Biochemist: Which surface does this 75-residue minibinder cover on its target, the Bacillota 3-isopropylmalate/(R)-2-methylmalate dehydratase small subunit?

Target: MEFKGKVYKYGKNVDTDVIIPARCLTTKVESELAKHCMEDIDSEFASTVEDGDIIMGDTNFGCGSSREQAVIAIRGSKVRLVAAKSFARIFYRNCVNNGICPLEIGDDLYDRINHKDVVSFNITTGKCRNHTTGEDLAFEPMTGRVLELLQDGGIIESVRKEMAEKA

Starting binder: MTEIEKKFIEGLAEARKETTKEGYIDALNELILEWLERLKKLEKNEEDEEVMKQADEAFQHILILAVDRDKVIKQ

Computed backbone of the complex, before any changes:
Amino acid sequence: MEFKGKVYKYGKNVDTDVIIPARCLTTKVESELAKHCMEDIDSEFASTVEDGDIIMGDTNFGCGSSREQAVIAIRGSKVRLVAAKSFARIFYRNCVNNGICPLEIGDDLYDRINHKDVVSFNITTGKCRNHTTGEDLAFEPMTGRVLELLQDGGIIESVRKEMAEKA
Amino acid sequence: MTEIEKKFIEGLAEARKETTKEGYIDALNELILEWLERLKKLEKNEEDEEVMKQADEAFQHILILAVDRDKVIKQ
């Protein structure tokens, strides 16, 4: 399972208020939430993000108050991979539930990818290529039940697909 | 045995009463939706570590149900 796009690189403790401001929580509409994704730390994210682009963070990504809308905003931006050194517990689960890959990365990989670099991640093999610098990098591959469900588009979508096919 | 674990075992036992493949898949999907709702409710108490441990268990149960459903689909 491979992801490729521009990397939007952020630091430590990117909390759910940063990902989706509290003032935007009056809706759960994905396209409306996406308009404000990352708005408080990167005013250019929502207007420049493209399908398949990647969010990258340092430690404790998705900390603070738990909000499913944070992950819905990321999904609405057409991002499918969030790579970080570590994730807040509830944010990680919300990612898997909603079909966003929460990939753990090491210090070396984080340090060798710059904001807006074009990067590919193969989460099955643990191979990463920085297409902007020409470097080949590595990370711990994703395995097991989480990988299988992300390949289905996440837990919620897998149920919806099965129920729609029944009809 | 925790209350969460007891409810999981009981729900799975009820789903296993289905006599058709399609009926079992439907029951597993209904269980997944039920457990997703339970997880969401538990996560509203994010500052309570004991409740967050229950949320971790609920998440693992959802993963098990979804993988088991997918195995049945492939049979």
């Amino acid at each position: 399972m491979e992801f490729k796009g521009k990397v939007y690189k952020y630091g430590k403790n990117v909390d759910t208020d940063v990902i989706i401001p509290a003032r935007c929580l009056t809706t759960k509409v994905e396209s409306e939430l996406a308009k404000h994704c990352m708005e408080d730390i990167d005013s250019e994210f929502a207007s420049t993000v493209e399908d398949g682009d990647i969010i990258m963070g340092d430690t404790n990504f998705g900390c603070g108050s738990s909000r499913e809308q944070a992950v819905i905003a990321i999904r609405g931006s057409k991002v499918r991979l969030v790579a970080a050194k570590s994730f807040a517990r509830i944010f990680y689960r919300n990612c898997v539930n909603n079909g966003i890959c929460p990939l753990e990365i090491g210090d070396d990989l984080y340090d060798r990818i710059n904001h807006k670099d074009v990067v590919s991640f193969n989460i099955t093999t643990g191979k990463c290529r920085n297409h902007t610098t020409g470097e080949d990098l590595a990370f711990e591959p994703m395995t097991g039940r989480v990988l299988e469900l992300l390949q289905d588009g996440g837990i919620i979508e897998s149920v919806r697909k099965e129920m729609a096919e029944k009809a | 045995m925790t209350e969460i674990e007891k409810k999981f075992i009981e729900g799975l036992a009820e789903a296993r009463k289905e006599t058709t493949k399609e009926g079992y898949i439907d029951a597993l999907n209904e269980l997944i939706l039920e457990w997703l709702e339970r997880l969401k409710k538990l996560e509203k108490n994010e500052e309570d570590e004991e409740v967050m441990k229950q949320a971790d268990e609920a998440f693992q149960h959802i993963l098990i149900l979804a993988v088991d459903r997918d195995k049945v689909i492939k049979q």

Structural biologist: A mostly helical one. Binder helices 2 and 3 cover the target's hydrophobic Val96, Leu149, Ile155, Ile156 and Val159, along with charged residues such as Arg93 and Arg145. All structures and outcomes here are computed predictions, plausible but unverified by measurement.

Biochemist: In binder helix 3, Ala55 grazes target Arg93, and Phe59 rests against Arg93 and Val96. What's the predicted effect of p.Ala55Trp/p.Phe59Trp on binding?

Structural biologist: Negative. No reliable pose emerges, perhaps because two indoles crowd this patch.

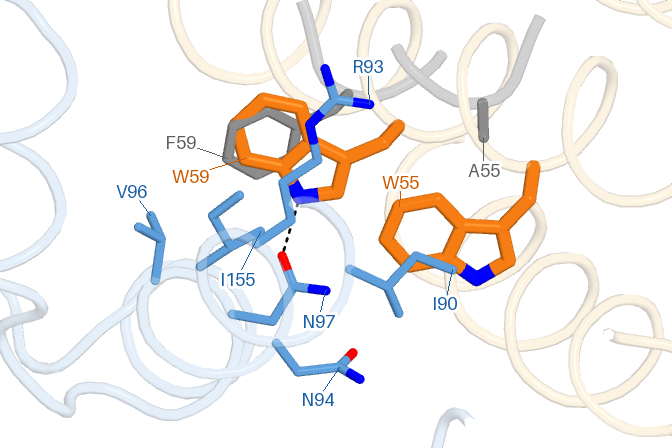
Swaps p.Ala55Trp/p.Phe59Trp near target Arg93 and Val96, with old side chains gray, new ones orange and target residues blue. In every panel, a dashed line is a polar contact in that particular model; only those that persist from model to model count as bonds in the text.

Biochemist: Asp26, in binder helix 2, salt-bridges target Lys166. With p.Asp26Trp/p.Ala55Tyr, would the complex be more or less stable?

Structural biologist: Much less stable, by prediction, with no dependable pose. Losing the charge pair or adding bulk could be responsible.

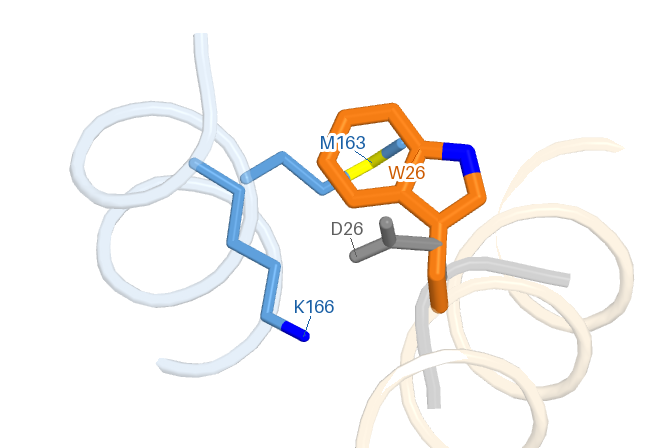
Swap p.Asp26Trp near target Met163 and Lys166.

Biochemist: In binder helix 3, Glu49 pairs with target Arg89 and Ala66 touches target Leu149. Does p.Glu49Val/p.Ala66Leu reduce affinity?

Structural biologist: Yes, predicted affinity decreases. Val49 finds no steady partner, while Leu66 meets target Arg145 and Ile155. The binder shifts, possibly to accommodate leucine, and loses its bridge to target Lys166.

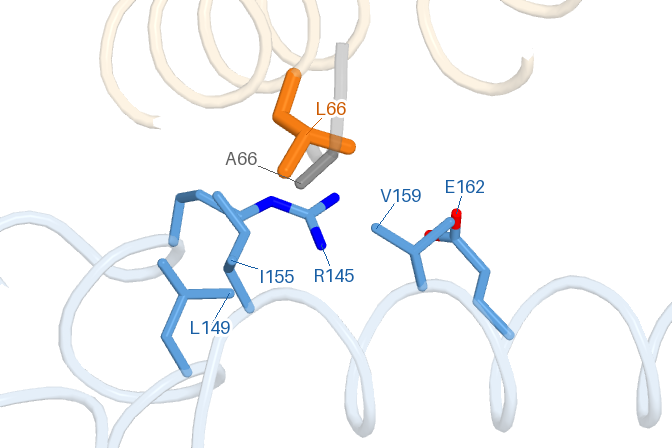
Swap p.Ala66Leu near target Arg145, Leu149 and Ile155.

Biochemist: Binder Met52, in helix 3, lies against target Arg89 and Ile90. Predict the consequence of p.Met52Ser/p.Ala55Leu for engagement.

Structural biologist: Weaker engagement is expected. Ser52 hydrogen-bonds to target Arg89, but binder Glu49 loses its bridge there, and Leu55 only skims target Arg93. Apparently nothing replaces methionine's packing.

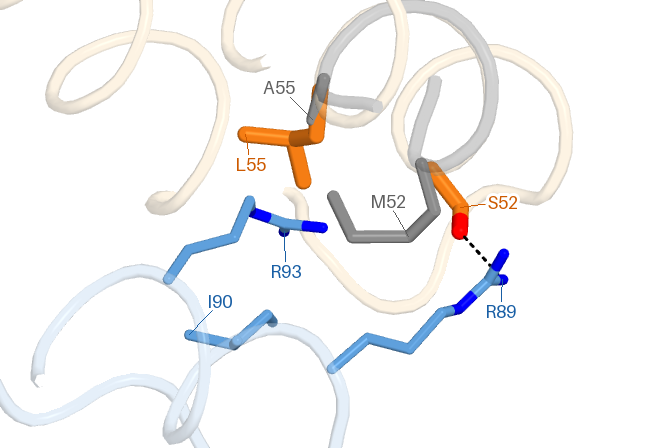
Swaps p.Met52Ser/p.Ala55Leu near target Arg89, Ile90 and Arg93.

Biochemist: Binder Asp70, in helix 3, sits near target Asp152. What's the effect of p.Asp70Asn on binding?

Structural biologist: Positive, in the prediction, so this variant becomes the running best. Asn70 touches and hydrogen-bonds to Asp152; the neutral amide probably relieves repulsion between two acids. Elsewhere, binder Asn29 gains a hydrogen bond to target Glu162, while binder Lys40 loses its bridge to target Glu68.

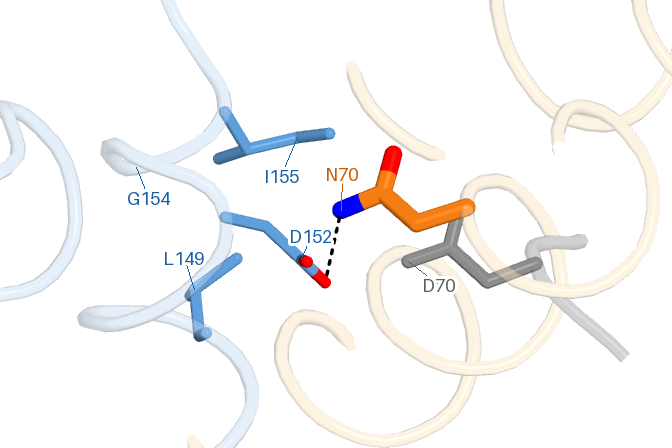
Swap p.Asp70Asn near target Asp152.

Biochemist: Binder Ile32 now contacts target Ile155 and Val159, and binder Leu63 contacts target Arg145 and Leu149. Would p.Ile32Ala/p.Leu63Pro make the complex more or less stable?

Structural biologist: Far less stable, as modelled, with no convincing placement. Alanine likely removes packing from helix 2, and proline may distort helix 3.

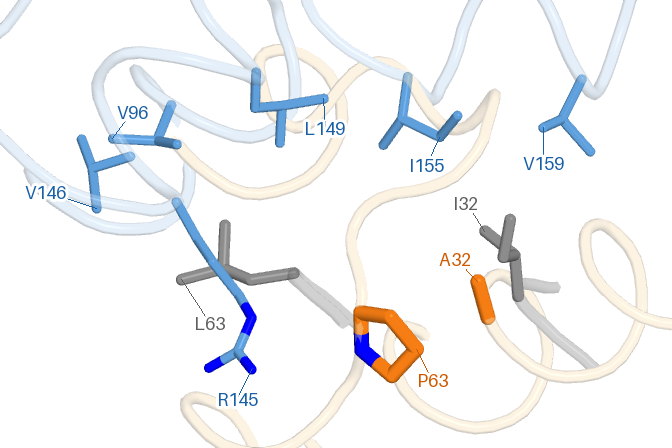
Swaps p.Ile32Ala/p.Leu63Pro overlaid on the earlier pose, near target Leu149, Ile155 and Val159.

Biochemist: In binder helix 3, Asp56 bridges to target Arg93 and Ile64 touches target Arg145. Does p.Asp56Tyr/p.Ile64Trp reduce affinity?

Structural biologist: Yes, computed affinity falls sharply. Trp64 still touches Arg145, but Tyr56 has no lasting contact, and binder Asn70 loses its hydrogen bond. The missing Arg93 charge pair plausibly contributes.

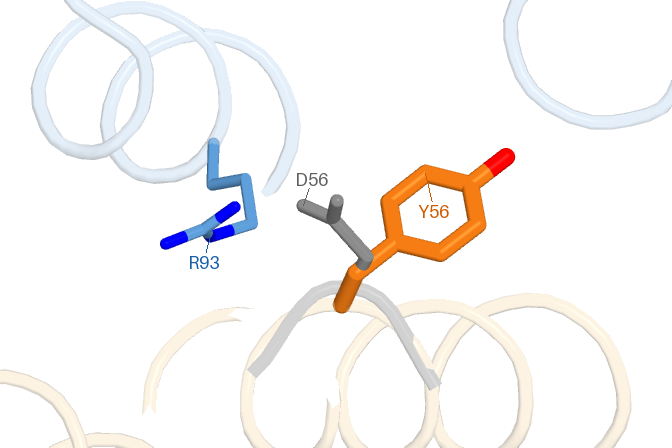
Swap p.Asp56Tyr near target Arg93.

Biochemist: Binder Asp26 pairs with target Lys166, and binder Leu63 covers target Leu149. What would p.Asp26Trp/p.Leu63Asp mean for engagement?

Structural biologist: Much weaker predicted engagement, without a trustworthy pose. Removing a salt bridge and placing a carboxylate against hydrophobic surface could both hurt.

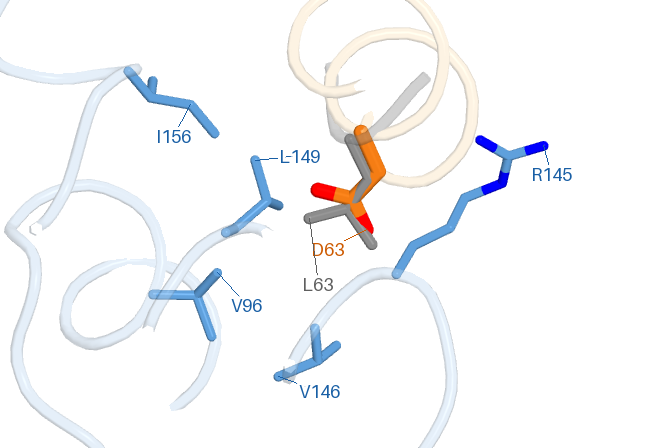
Swap p.Leu63Asp near target Arg145 and Leu149.

Biochemist: And the effect of p.Leu63Glu alone, where leucine meets target Arg145 and Leu149?

Structural biologist: Negative for modelled binding. Glu63 keeps both contacts and even salt-bridges Arg145, but binder Lys71 loses its bridge to target Glu148. Partly burying a charge may cost more than the new pair returns.

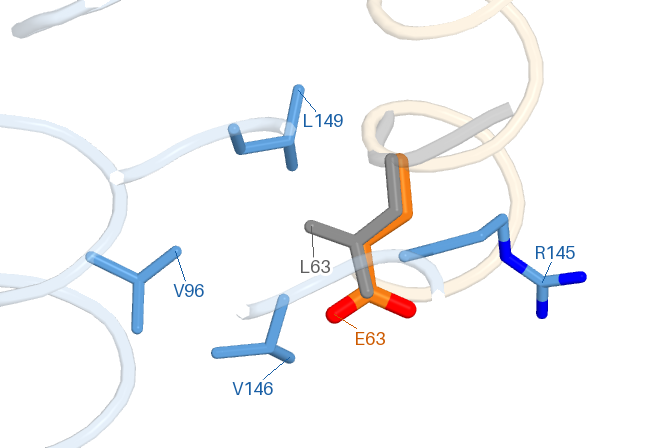
Swap p.Leu63Glu near target Arg145 and Leu149.

Biochemist: One turn along, binder Val67 rests on target Arg145 and Glu148. Is the complex more or less stable with p.Val67Lys?

Structural biologist: Less stable, by prediction. Lys67 bridges to Glu148 but leaves Arg145, and binder Leu63 loses target Leu149. Compact packing seems worth more here than a charge pair.

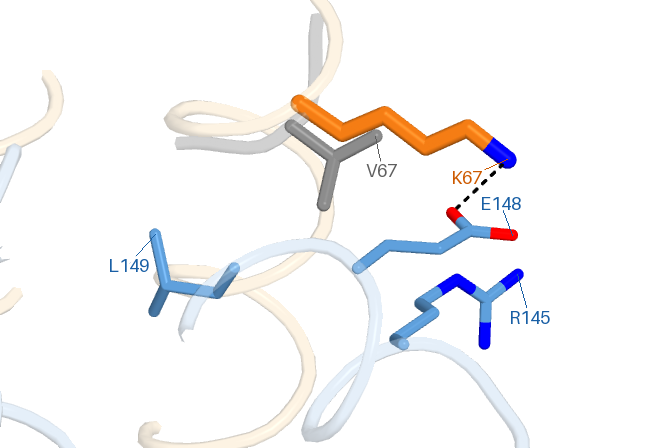
Swap p.Val67Lys near target Arg145, Glu148 and Leu149.

Biochemist: Binder Glu43, in helix 2, touches target Ile90 and salt-bridges Arg93. Does p.Glu43Trp reduce affinity?

Structural biologist: Yes, expected affinity drops steeply, and the pose becomes uncertain. A bulky neutral ring presumably cannot replace the acid beside that arginine.

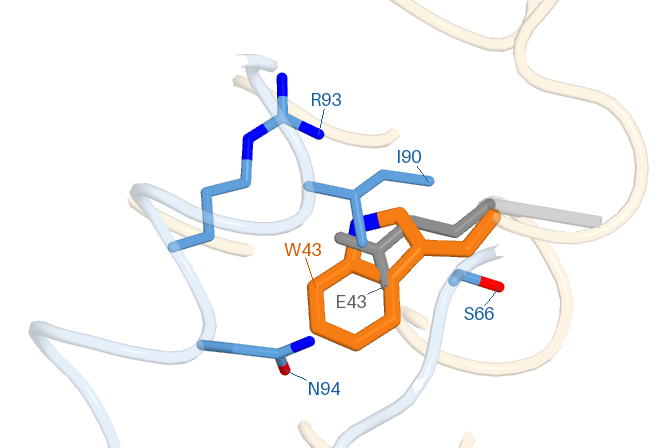
Swap p.Glu43Trp near target Ile90 and Arg93.

Biochemist: Binder Arg69, in helix 3, lies across target Ile155 and Val159, hydrogen-bonds to Ser158 and bridges to Glu162. Predict the consequence of p.Arg69Lys.

Structural biologist: Far weaker engagement is predicted, with no reliable pose. Lysine keeps the charge, so arginine's reach and flat, hydrogen-bonding guanidinium probably matter.

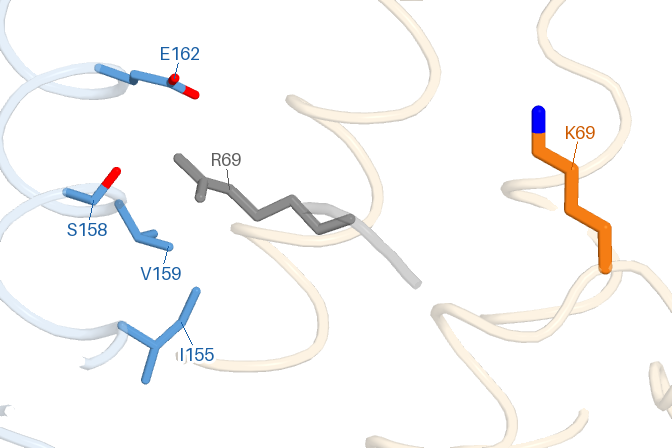
Swap p.Arg69Lys overlaid on the earlier pose, near target Ser158 and Glu162.

Biochemist: Binder Asn70 hydrogen-bonds to target Asp152, and binder Ile73 brushes target Glu162. What's the effect of p.Asn70Ser/p.Ile73Glu?

Structural biologist: Strongly negative for computed binding, leaving the placement unresolved. Serine may fall short of Asp152, and glutamate may repel Glu162.

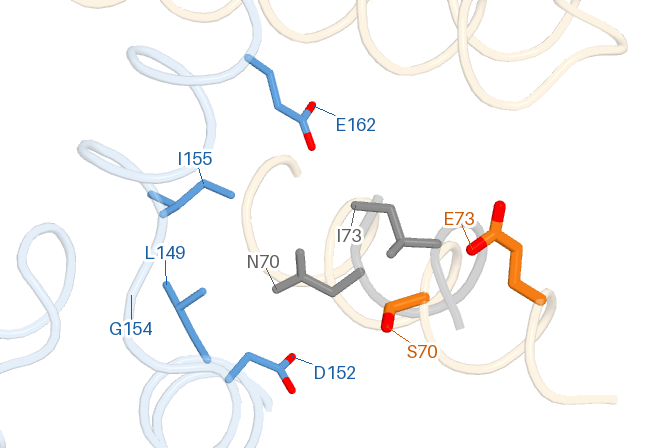
Swaps p.Asn70Ser/p.Ile73Glu overlaid on the earlier pose, near target Asp152 and Glu162.

Biochemist: In binder helix 2, Leu36 contacts target Ile156 and Leu39 contacts target Arg93. Would p.Leu36Val/p.Leu39Pro leave the complex more or less stable?

Structural biologist: Much less stable, as modelled, with no credible pose. Valine has less reach, and proline, lacking a backbone amide hydrogen, likely disrupts the helix.

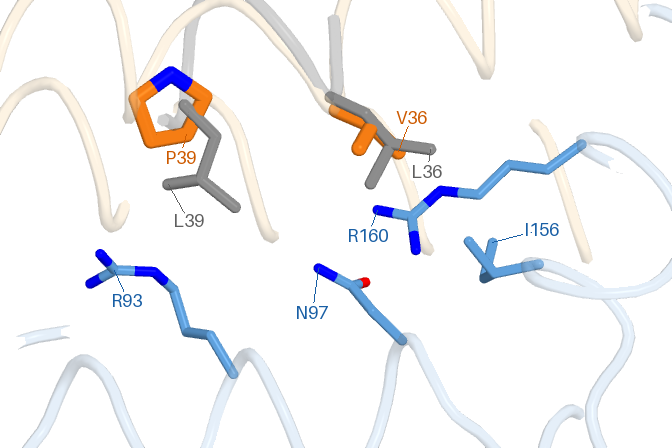
Swaps p.Leu36Val/p.Leu39Pro near target Arg93 and Ile156.

Biochemist: With binder Leu36 against target Ile156, and binder Leu63 against target Arg145 and Leu149, does p.Leu36Tyr/p.Leu63Asn reduce affinity?

Structural biologist: No, predicted affinity increases, and both swaps join the running best. Tyr36 keeps Ile156, reaches target Asn97 and hydrogen-bonds to target Glu68, while Asn63 retains leucine's partners. A ring with a hydroxyl plausibly suits that partly polar site, though neither swap is assessed alone.

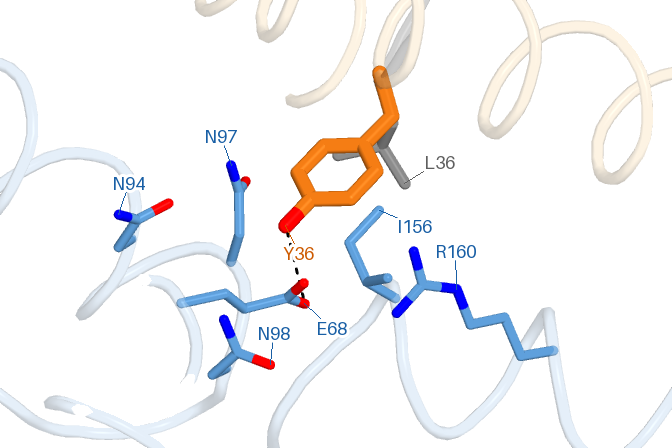
Swap p.Leu36Tyr near target Glu68, Asn97 and Ile156.

Biochemist: In binder helix 3, Ala66 now sits against target Ile155, and Lys71 hardly reaches target Glu148. Predict the consequence of p.Ala66Gly/p.Lys71Arg.

Structural biologist: Stronger engagement is expected, and both swaps are kept. Gly66 only grazes target Leu149 and Ile155, while Arg71 salt-bridges Glu148 and binder Glu22 gains a bridge to target Lys166. Those pairs may explain the gain, but the swaps' contributions cannot be separated.

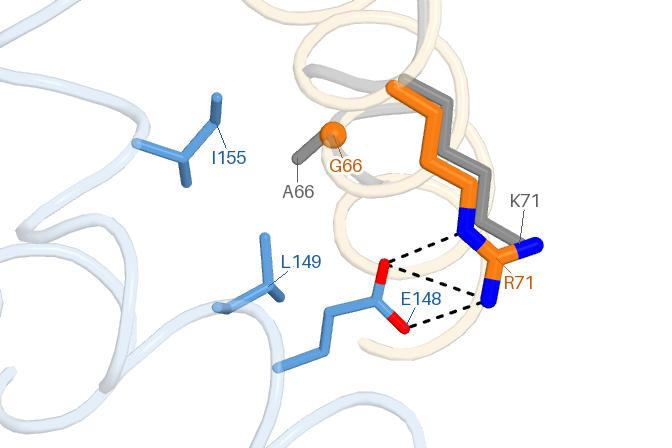
Swaps p.Ala66Gly/p.Lys71Arg near target Glu148, Leu149 and Ile155.

Biochemist: Which design is best overall?

Structural biologist: The one carrying p.Leu36Tyr/p.Leu63Asn/p.Ala66Gly/p.Asp70Asn/p.Lys71Arg. It is predicted to be far better than the start, with a confidently modelled interface.

Its sequence: MTEIEKKFIEGLAEARKETTKEGYIDALNELILEWYERLKKLEKNEEDEEVMKQADEAFQHINILGVDRNRVIKQ

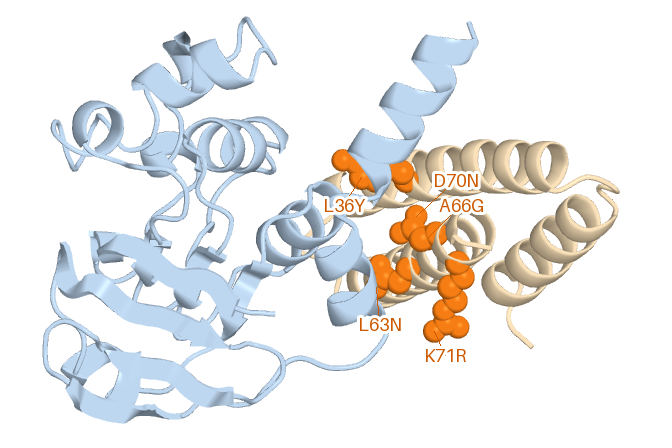
The whole final complex, with the target pale blue, the binder pale orange and changed side chains as orange spheres.

Biochemist: So what does this target want from a binder?

Structural biologist: The predictions favor hydrophobic packing from binder Ile32, Leu33, Met52, Phe59 and Val67, supported by matched charges: acids at 43 and 56 for target Arg93, acids at 22 and 26 for target Lys166, and arginines at 69 and 71 for target Glu162 and Glu148. They also favor neutral asparagine at 70 beside target Asp152, and tyrosine at 36 reaching target Glu68, at least alongside asparagine at 63. Position 66 stays small.

They disfavor acids at 63 and lysine at 67 or 69. Helical prolines and bulk at 55 also look unfavorable, though that evidence comes only from paired swaps. A new salt bridge is no guarantee of improvement when nearby packing is lost.